# Mutating a nanobody against an allophanate hydrolase C-terminal domain-containing protein

The target is an allophanate hydrolase C-terminal domain-containing protein from Pseudomonadota.

Target sequence: MIISNHSSAQIMQIAVVGAHLAGMPLHYQLTDRGCHFIKACKTASSYRLYALANTNPSKPGLVRVSEAGVAIDLEVYEMPIIEVGSFLNLIGHPLGLGSVELDDGAWVKGFICEPQAIISGVDISQFGGWRPYVRGLG

Starting nanobody, numbered sequentially along the chain: EVQLQESGGGLVQAGGSLRLSCAASGSISSFRWTGWYRQAPGKQREVVAVIFSNGNTYYVDSVKGRFTISRDNAKNTVYLQMNSLKPEDTAVYYCNVERKSRPGASEWGKGTLVTVSS

Predicted starting complex, target first:
């Protein structure tokens, strides 16, 4: 048996808002990388969430706005630094990793969206998060 | 809880076809999504295809045009039709689901082995 626990290994926090949330189709990408759940919380009230057009699977886009923002549900995980490169390579346009402000004022790395992708998207911010939105679909 | 049973794996020559089945112990209309995943020896697990409750599908680029995910609600079964198989498709294939009644949790099958010989 190989012991892969390197307790002195460097880690970083990553916030997820859509397909990587617990119970979502890409969550395994976190658990397979030895990520550990830290907390469920919200963004600062400076965000909007969109269901992006022409994505399969359907994906949310999180954007920071200057007015009419709301708090959006997210989950924060610890990820070993050694795993971040391979994780980043799985993330396709129009998404990327950037800095996201949480409701306690902290900034963490998390999923953000290219602004032009929201032009054809549907604003779903009223649902407060991706999980409530997809639950309402079915 | 739901139990998932994958079947349809086996040995096939390159260029051949297989159809995988994921039979559920409960109604698949109660799933928000069902997905097929694979893990080749020495590789990390990867998503292959997902079908959502609204009928939308997703495929990883390496299988687009060759694989088709589908479902039969009457039989409580999700299928993966795999055509034009290549040696690099060799892997253990798993199904995974999220039930509408258990948000935040998902269920994995035990897997079925597909071996594609050149």

All structures and outcomes here are predictions from a structural model, plausible but never checked by experiment.

## 1. Glu98→Gln

Glu98→Gln, in the binder's CDR3, ranked worse than the starting design and was dropped. The glutamate had rested against target Gly23, whereas the variant could not be placed on the target with confidence. Glutamine is nearly the same size but neutral, which suggests that the negative charge mattered.

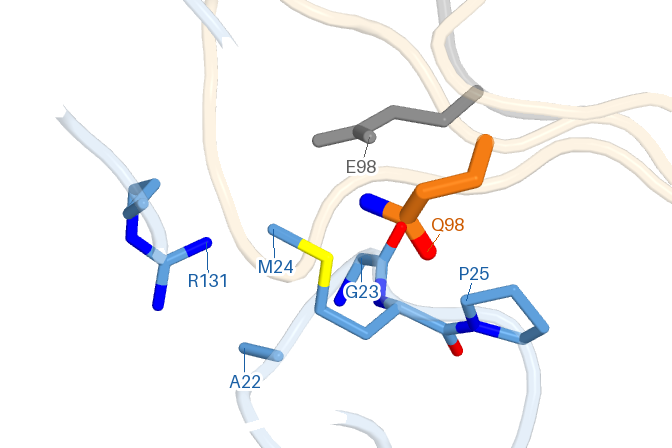
Glu98→Gln overlaid on the earlier pose near target Gly23 and Arg131, with the old side chain gray, the new one orange and target residues blue. Each close-up shows one of several predicted models, with close polar atoms joined by dashes; a bond that most other predictions lack is treated as absent in the text.

## 2. Arg32→Leu

Arg32→Leu, in CDR1, came out far ahead in the prediction and became the running best. The arginine had hydrogen-bonded to the backbone of target Val134, but it also lay against target Arg135, bringing like charges together. Leucine gave up the hydrogen bond and kept the packing on Arg135. Relief of the repulsion probably outweighed the lost bond.

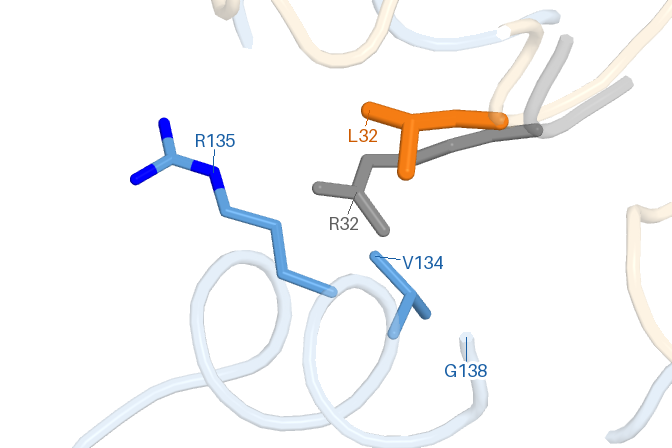
Arg32→Leu beside target Val134, Arg135 and Gly138.

## 3. Phe52→Ile + Ser106→Glu

The pair Phe52→Ile + Ser106→Glu ranked far worse than the running best and was discarded. Phe52, in CDR2, had packed on target Pro25 and Pro57, while Ser106, in CDR3, only grazed target Gly23. The variant had no reliable binding position. Aromatic rings stack well on prolines, so losing the ring was a plausible cause, though the added charge may have contributed.

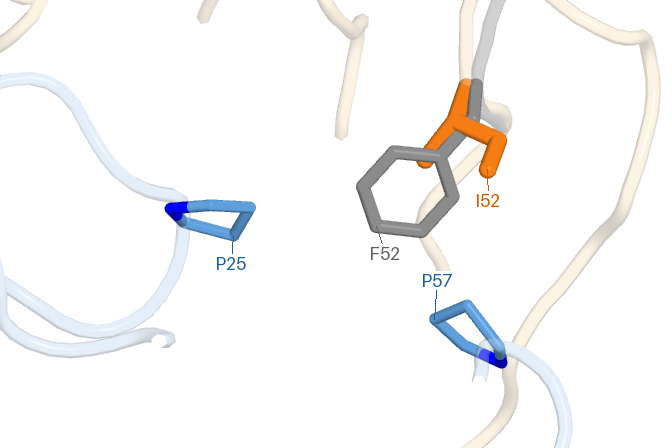
Phe52→Ile overlaid on the earlier pose, with target Pro25 and Pro57.

## 4. Thr57→Ser + Gly104→Phe

Thr57→Ser in CDR2 + Gly104→Phe in CDR3 was superior by the score, and both mutations were carried forward. Thr57 had made a hydrogen bond through its backbone to target Asn56, and Gly104 one to the backbone of target Gly23. Neither replacement touched the target consistently.

Elsewhere, binder Leu32 and Phe52 gained packing on target Val134, and binder Tyr58 on target Ser58, while Phe52 left target Pro57. The benefit may have come from this resettling of the loops, but it could not be assigned to either mutation.

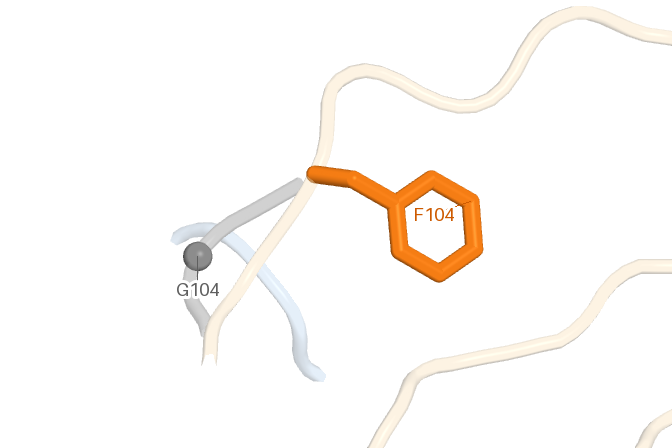
Gly104→Phe with the old binder overlaid on the new pose and no target residue near enough to draw.

## 5. Phe52→Trp + Tyr58→Leu

With Phe52→Trp + Tyr58→Leu, both in CDR2, the prediction was about level, and the running best stayed. Tryptophan covered target Pro25 and Val134 as phenylalanine had, and leucine took over the tyrosine's packing on target Asn56, Pro57 and Ser58.

Binder Glu98 gained a salt bridge to target Arg131, and binder Phe104 packed on the same arginine. Meanwhile, binder Val47 lost its packing on target Tyr28, and binder Arg99 its backbone hydrogen bond to target Arg135. Gains and losses apparently balanced.

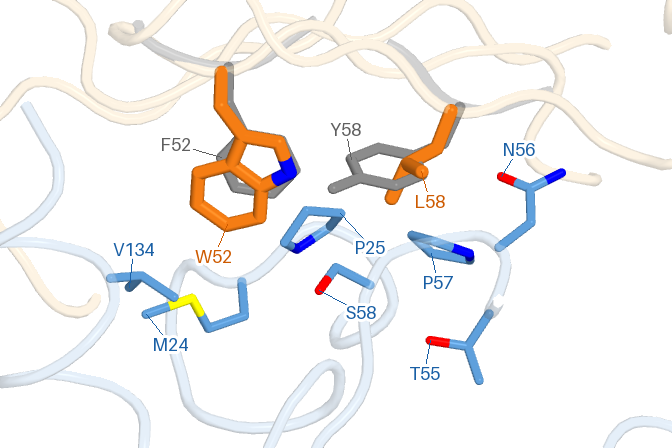
Phe52→Trp + Tyr58→Leu with target Pro25, Asn56, Pro57, Ser58 and Val134.

## 6. Phe52→Trp + Tyr58→Gln

Phe52→Trp + Tyr58→Gln was expected to be a stronger binder and became the running best. Trp52 added target Met24 and Ser58 to the packing on Pro25 and Val134. Gln58 kept the tyrosine's contacts and also hydrogen-bonded to the backbone of target Ser58. Binder Arg45 gained a backbone hydrogen bond to target Tyr28, and binder Val50 and Asn54 settled onto target Pro57 and Leu137 respectively, although binder Val47 again stopped packing on Tyr28.

This variant differed from that of step 5 only at position 58, so glutamine suited the site better than leucine, probably because its amide could bond to the target loop. The tryptophan's own contribution was not isolated.

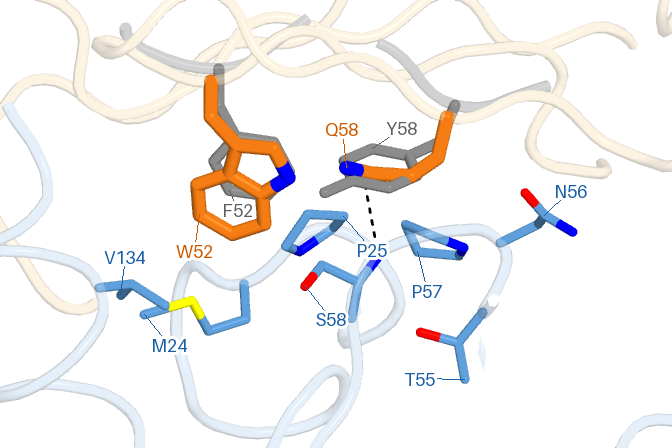
Phe52→Trp + Tyr58→Gln with target Met24, Pro25, Asn56, Pro57, Ser58 and Val134.

## 7. Glu98→Trp

Glu98→Trp fell far behind in the prediction and was rejected. In the running best, Glu98 lay against target Gly23 and formed a salt bridge with target Arg131. Tryptophan packed on target Ala22 and Gly23 but could not pair with the charge, and binder Trp52 lost contact with target Ser58. As in step 1, the acidic group appeared to matter, and extra hydrophobic surface did not make up for it.

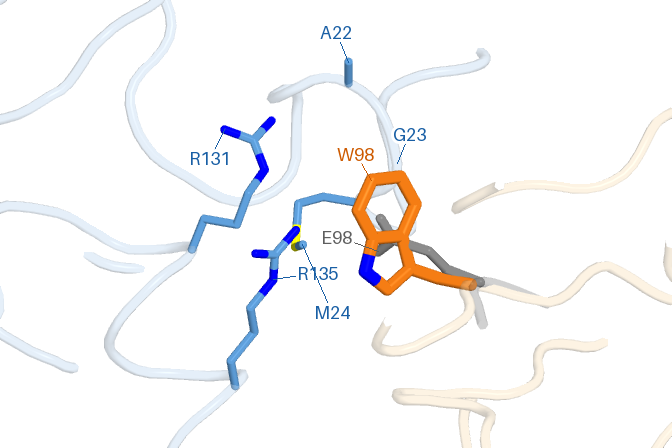
Glu98→Trp among target Ala22, Gly23, Met24, Arg131 and Arg135.

## 8. Trp52→Glu + Glu98→Arg

Trp52→Glu + Glu98→Arg was far inferior by the score and was not kept. The model found no convincing arrangement for the complex. The first mutation put a charge where a ring had covered the largely nonpolar patch of target Met24, Pro25 and Val134. The second put a positive residue in place of target Arg131's salt-bridge partner. Either could have caused the decline.

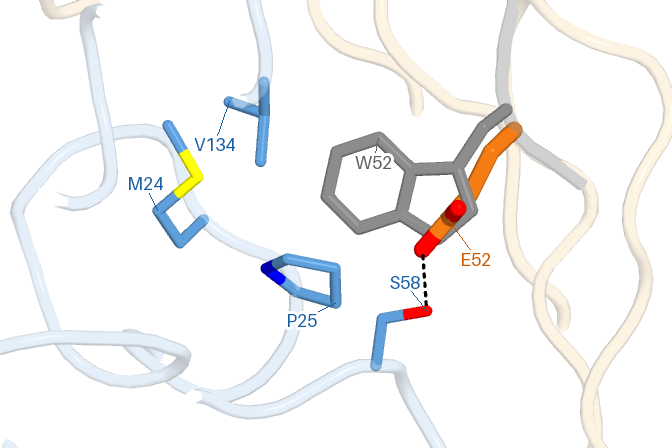
Trp52→Glu with target Met24, Pro25, Ser58 and Val134.

## 9. Leu32→Phe

Leu32→Phe was expected to be a much weaker binder, so leucine stayed. Phenylalanine packed on target Val134 and Arg135 just as leucine had, and binder Glu98 even gained a salt bridge to Arg135. However, binder Trp52 came away from target Ser58 and Val134, and binder Val50 from target Pro57. The bulkier ring probably disturbed the seating of CDR2, so being hydrophobic was not enough at this position.

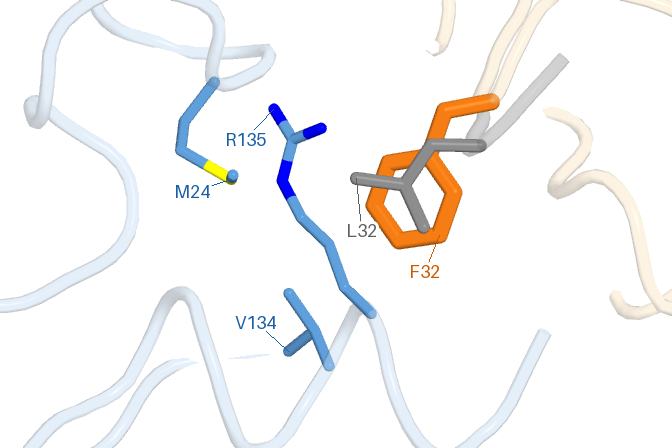
Leu32→Phe beside target Met24, Val134 and Arg135.

## 10. Gln58→Met + Ala105→Ile

Gln58→Met + Ala105→Ile ranked worse and was set aside. Methionine retained only the packing on target Pro57, losing Asn56 and Ser58 along with the hydrogen bond. In CDR3, Ala105 had brushed target Gly23, and isoleucine made no lasting contact.

Binder Phe104 gained packing on target Ala22 and Gly23, but binder Arg102 came close to the like-charged target Arg131. Contacts that binder Arg45, Val50 and Trp52 had gained in step 6 also disappeared. The result fitted a preference for an amide at position 58, though either mutation could have been responsible.

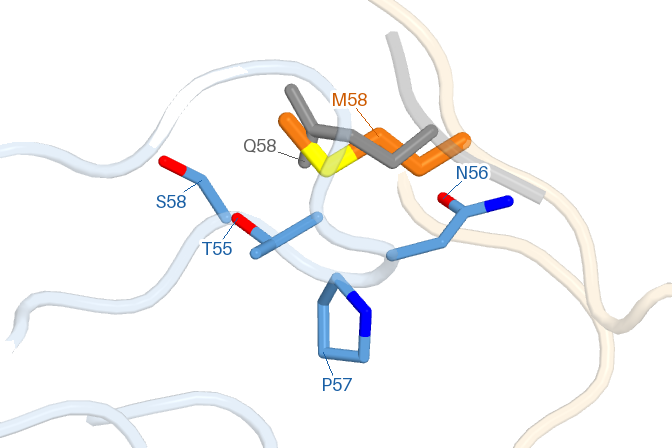
Gln58→Met beside target Thr55, Asn56, Pro57 and Ser58.

## 11. Trp52→Ile + Asn54→Tyr

The CDR2 pair Trp52→Ile + Asn54→Tyr came out far behind the running best in the prediction and was dropped. Trp52 had spanned target Met24, Pro25, Ser58 and Val134, and binder Asn54 had touched target Leu137. The variant's placement was too uncertain for its contacts to be read. As in step 3, isoleucine may have been too small to replace a ring, but again it came with another mutation.

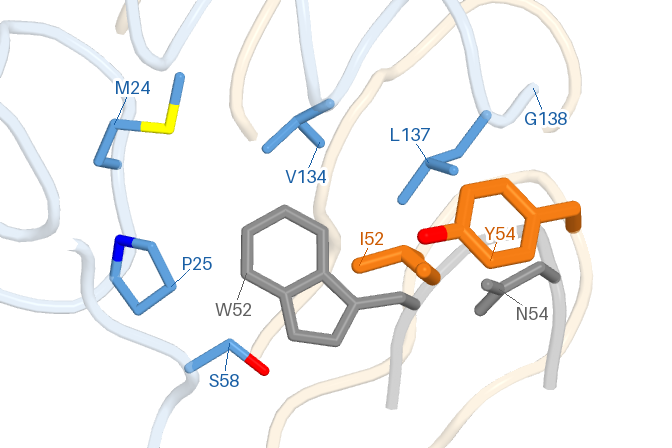
Trp52→Ile + Asn54→Tyr with target Met24, Pro25, Val134, Leu137 and Gly138.

## 12. Lys100→Ser + Phe104→Tyr

Lys100→Ser + Phe104→Tyr, both in CDR3, was inferior by the score, and neither mutation was kept. The backbone of Lys100 had hydrogen-bonded to target Arg135, and Phe104 had packed on target Arg131. Neither new residue stayed in contact with the target. Because serine has the same backbone groups as lysine, the lost bond hinted at a change in how the loop sat.

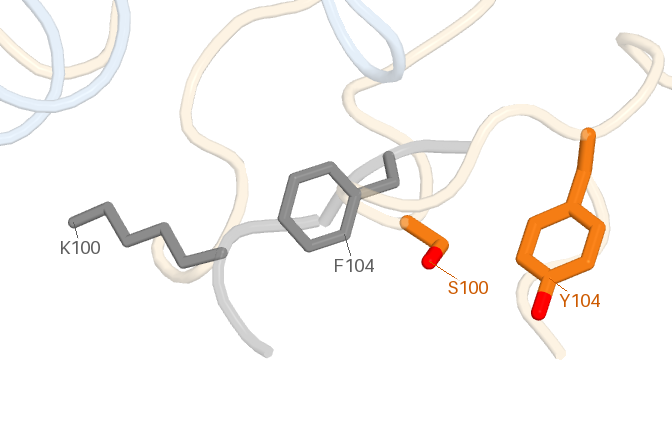
Lys100→Ser + Phe104→Tyr with the old binder overlaid on the new pose and no target residue within drawing range.

## 13. Gln58→Arg + Glu98→Asp

Gln58→Arg + Glu98→Asp ranked far worse and was rejected. Arginine hydrogen-bonded to the backbone of target Thr55 and still packed on Asn56, but it left target Pro57 and Ser58. Aspartate lost the salt bridge to target Arg131 and only skimmed Gly23.

The whole binder shifted, breaking the contacts of its Trp52, Asn54 and Lys100 with target Ser58, Leu137 and Arg135 respectively. A longer side chain at one site and a shorter one at the other may together have unseated it.

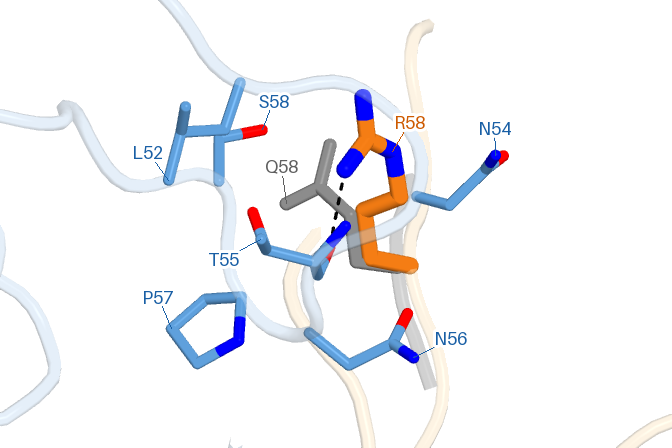
Gln58→Arg beside target Thr55, Asn56, Pro57 and Ser58.

## 14. Glu98→Asp + Lys100→Gln

Glu98→Asp + Lys100→Gln was expected to be a weaker binder, and the running best was unchanged. Aspartate again missed target Arg131 and made only slight contact with Gly23. Gln100 grazed target Arg135 without the backbone hydrogen bond, and binder Asn54 lost target Leu137. Aspartate has glutamate's charge but is one methylene shorter, so reach probably mattered too, although the effect could not be separated from that of Gln100.

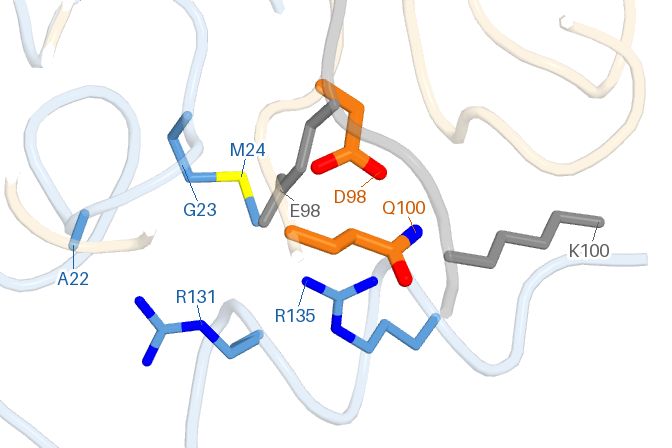
Glu98→Asp + Lys100→Gln with target Gly23, Arg131 and Arg135.

## 15. Asn54→Tyr

On its own, Asn54→Tyr came out behind in the prediction and was not adopted. Tyrosine kept the packing on target Leu137 and added Gly138, so the contacts did not explain the decline. The drop was smaller than in step 11, which pointed to Trp52→Ile as the source of the further loss there.

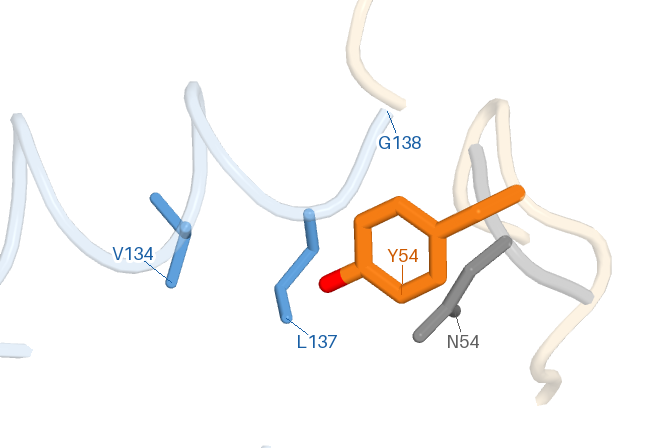
Asn54→Tyr near target Val134, Leu137 and Gly138.

## The overall best design

The best design came from step 6 and carried Arg32→Leu + Phe52→Trp + Thr57→Ser + Tyr58→Gln + Gly104→Phe. It ranked far better than the start, and its interface was predicted with confidence.

Final sequence: EVQLQESGGGLVQAGGSLRLSCAASGSISSFLWTGWYRQAPGKQREVVAVIWSNGNSQYVDSVKGRFTISRDNAKNTVYLQMNSLKPEDTAVYYCNVERKSRPFASEWGKGTLVTVSS

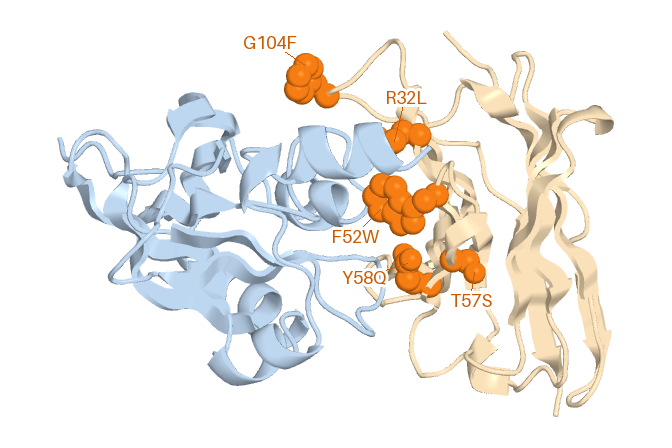
The final complex, with the target pale blue, the binder pale orange and the side chains that differ from the start as orange spheres.

## What this target wants from a binder

Much of the modelled interface rested on residues that were never varied, so their side-chain preferences remained untested. In CDR1, Trp33 covered target Gly23, Met24 and Pro25. In the framework, Tyr37, Arg45 and Trp108 packed on target Tyr28, and Val47 on target Leu26. Binder Arg45 also formed a salt bridge with target Asp32, and binder Gln44 a hydrogen bond with target Arg33.

Among the varied binder positions, the predictions favored a medium-sized, uncharged leucine at 32, against target Val134 and Arg135. They favored an aromatic ring at 52, over target Pro25 and Val134, and glutamine at 58, bonding to the backbone of target Ser58. At 98 they favored glutamate, which had both the charge and the length to pair with target Arg131. Asn54 was better left in place than changed to tyrosine, and Lys100 and Phe104 seemed worth keeping, though they were changed only alongside other mutations.

The predictions argued against positive charge close to target Arg131 and Arg135, a bulky ring at binder position 32, loss of the ring at 52, and every replacement tried for Glu98.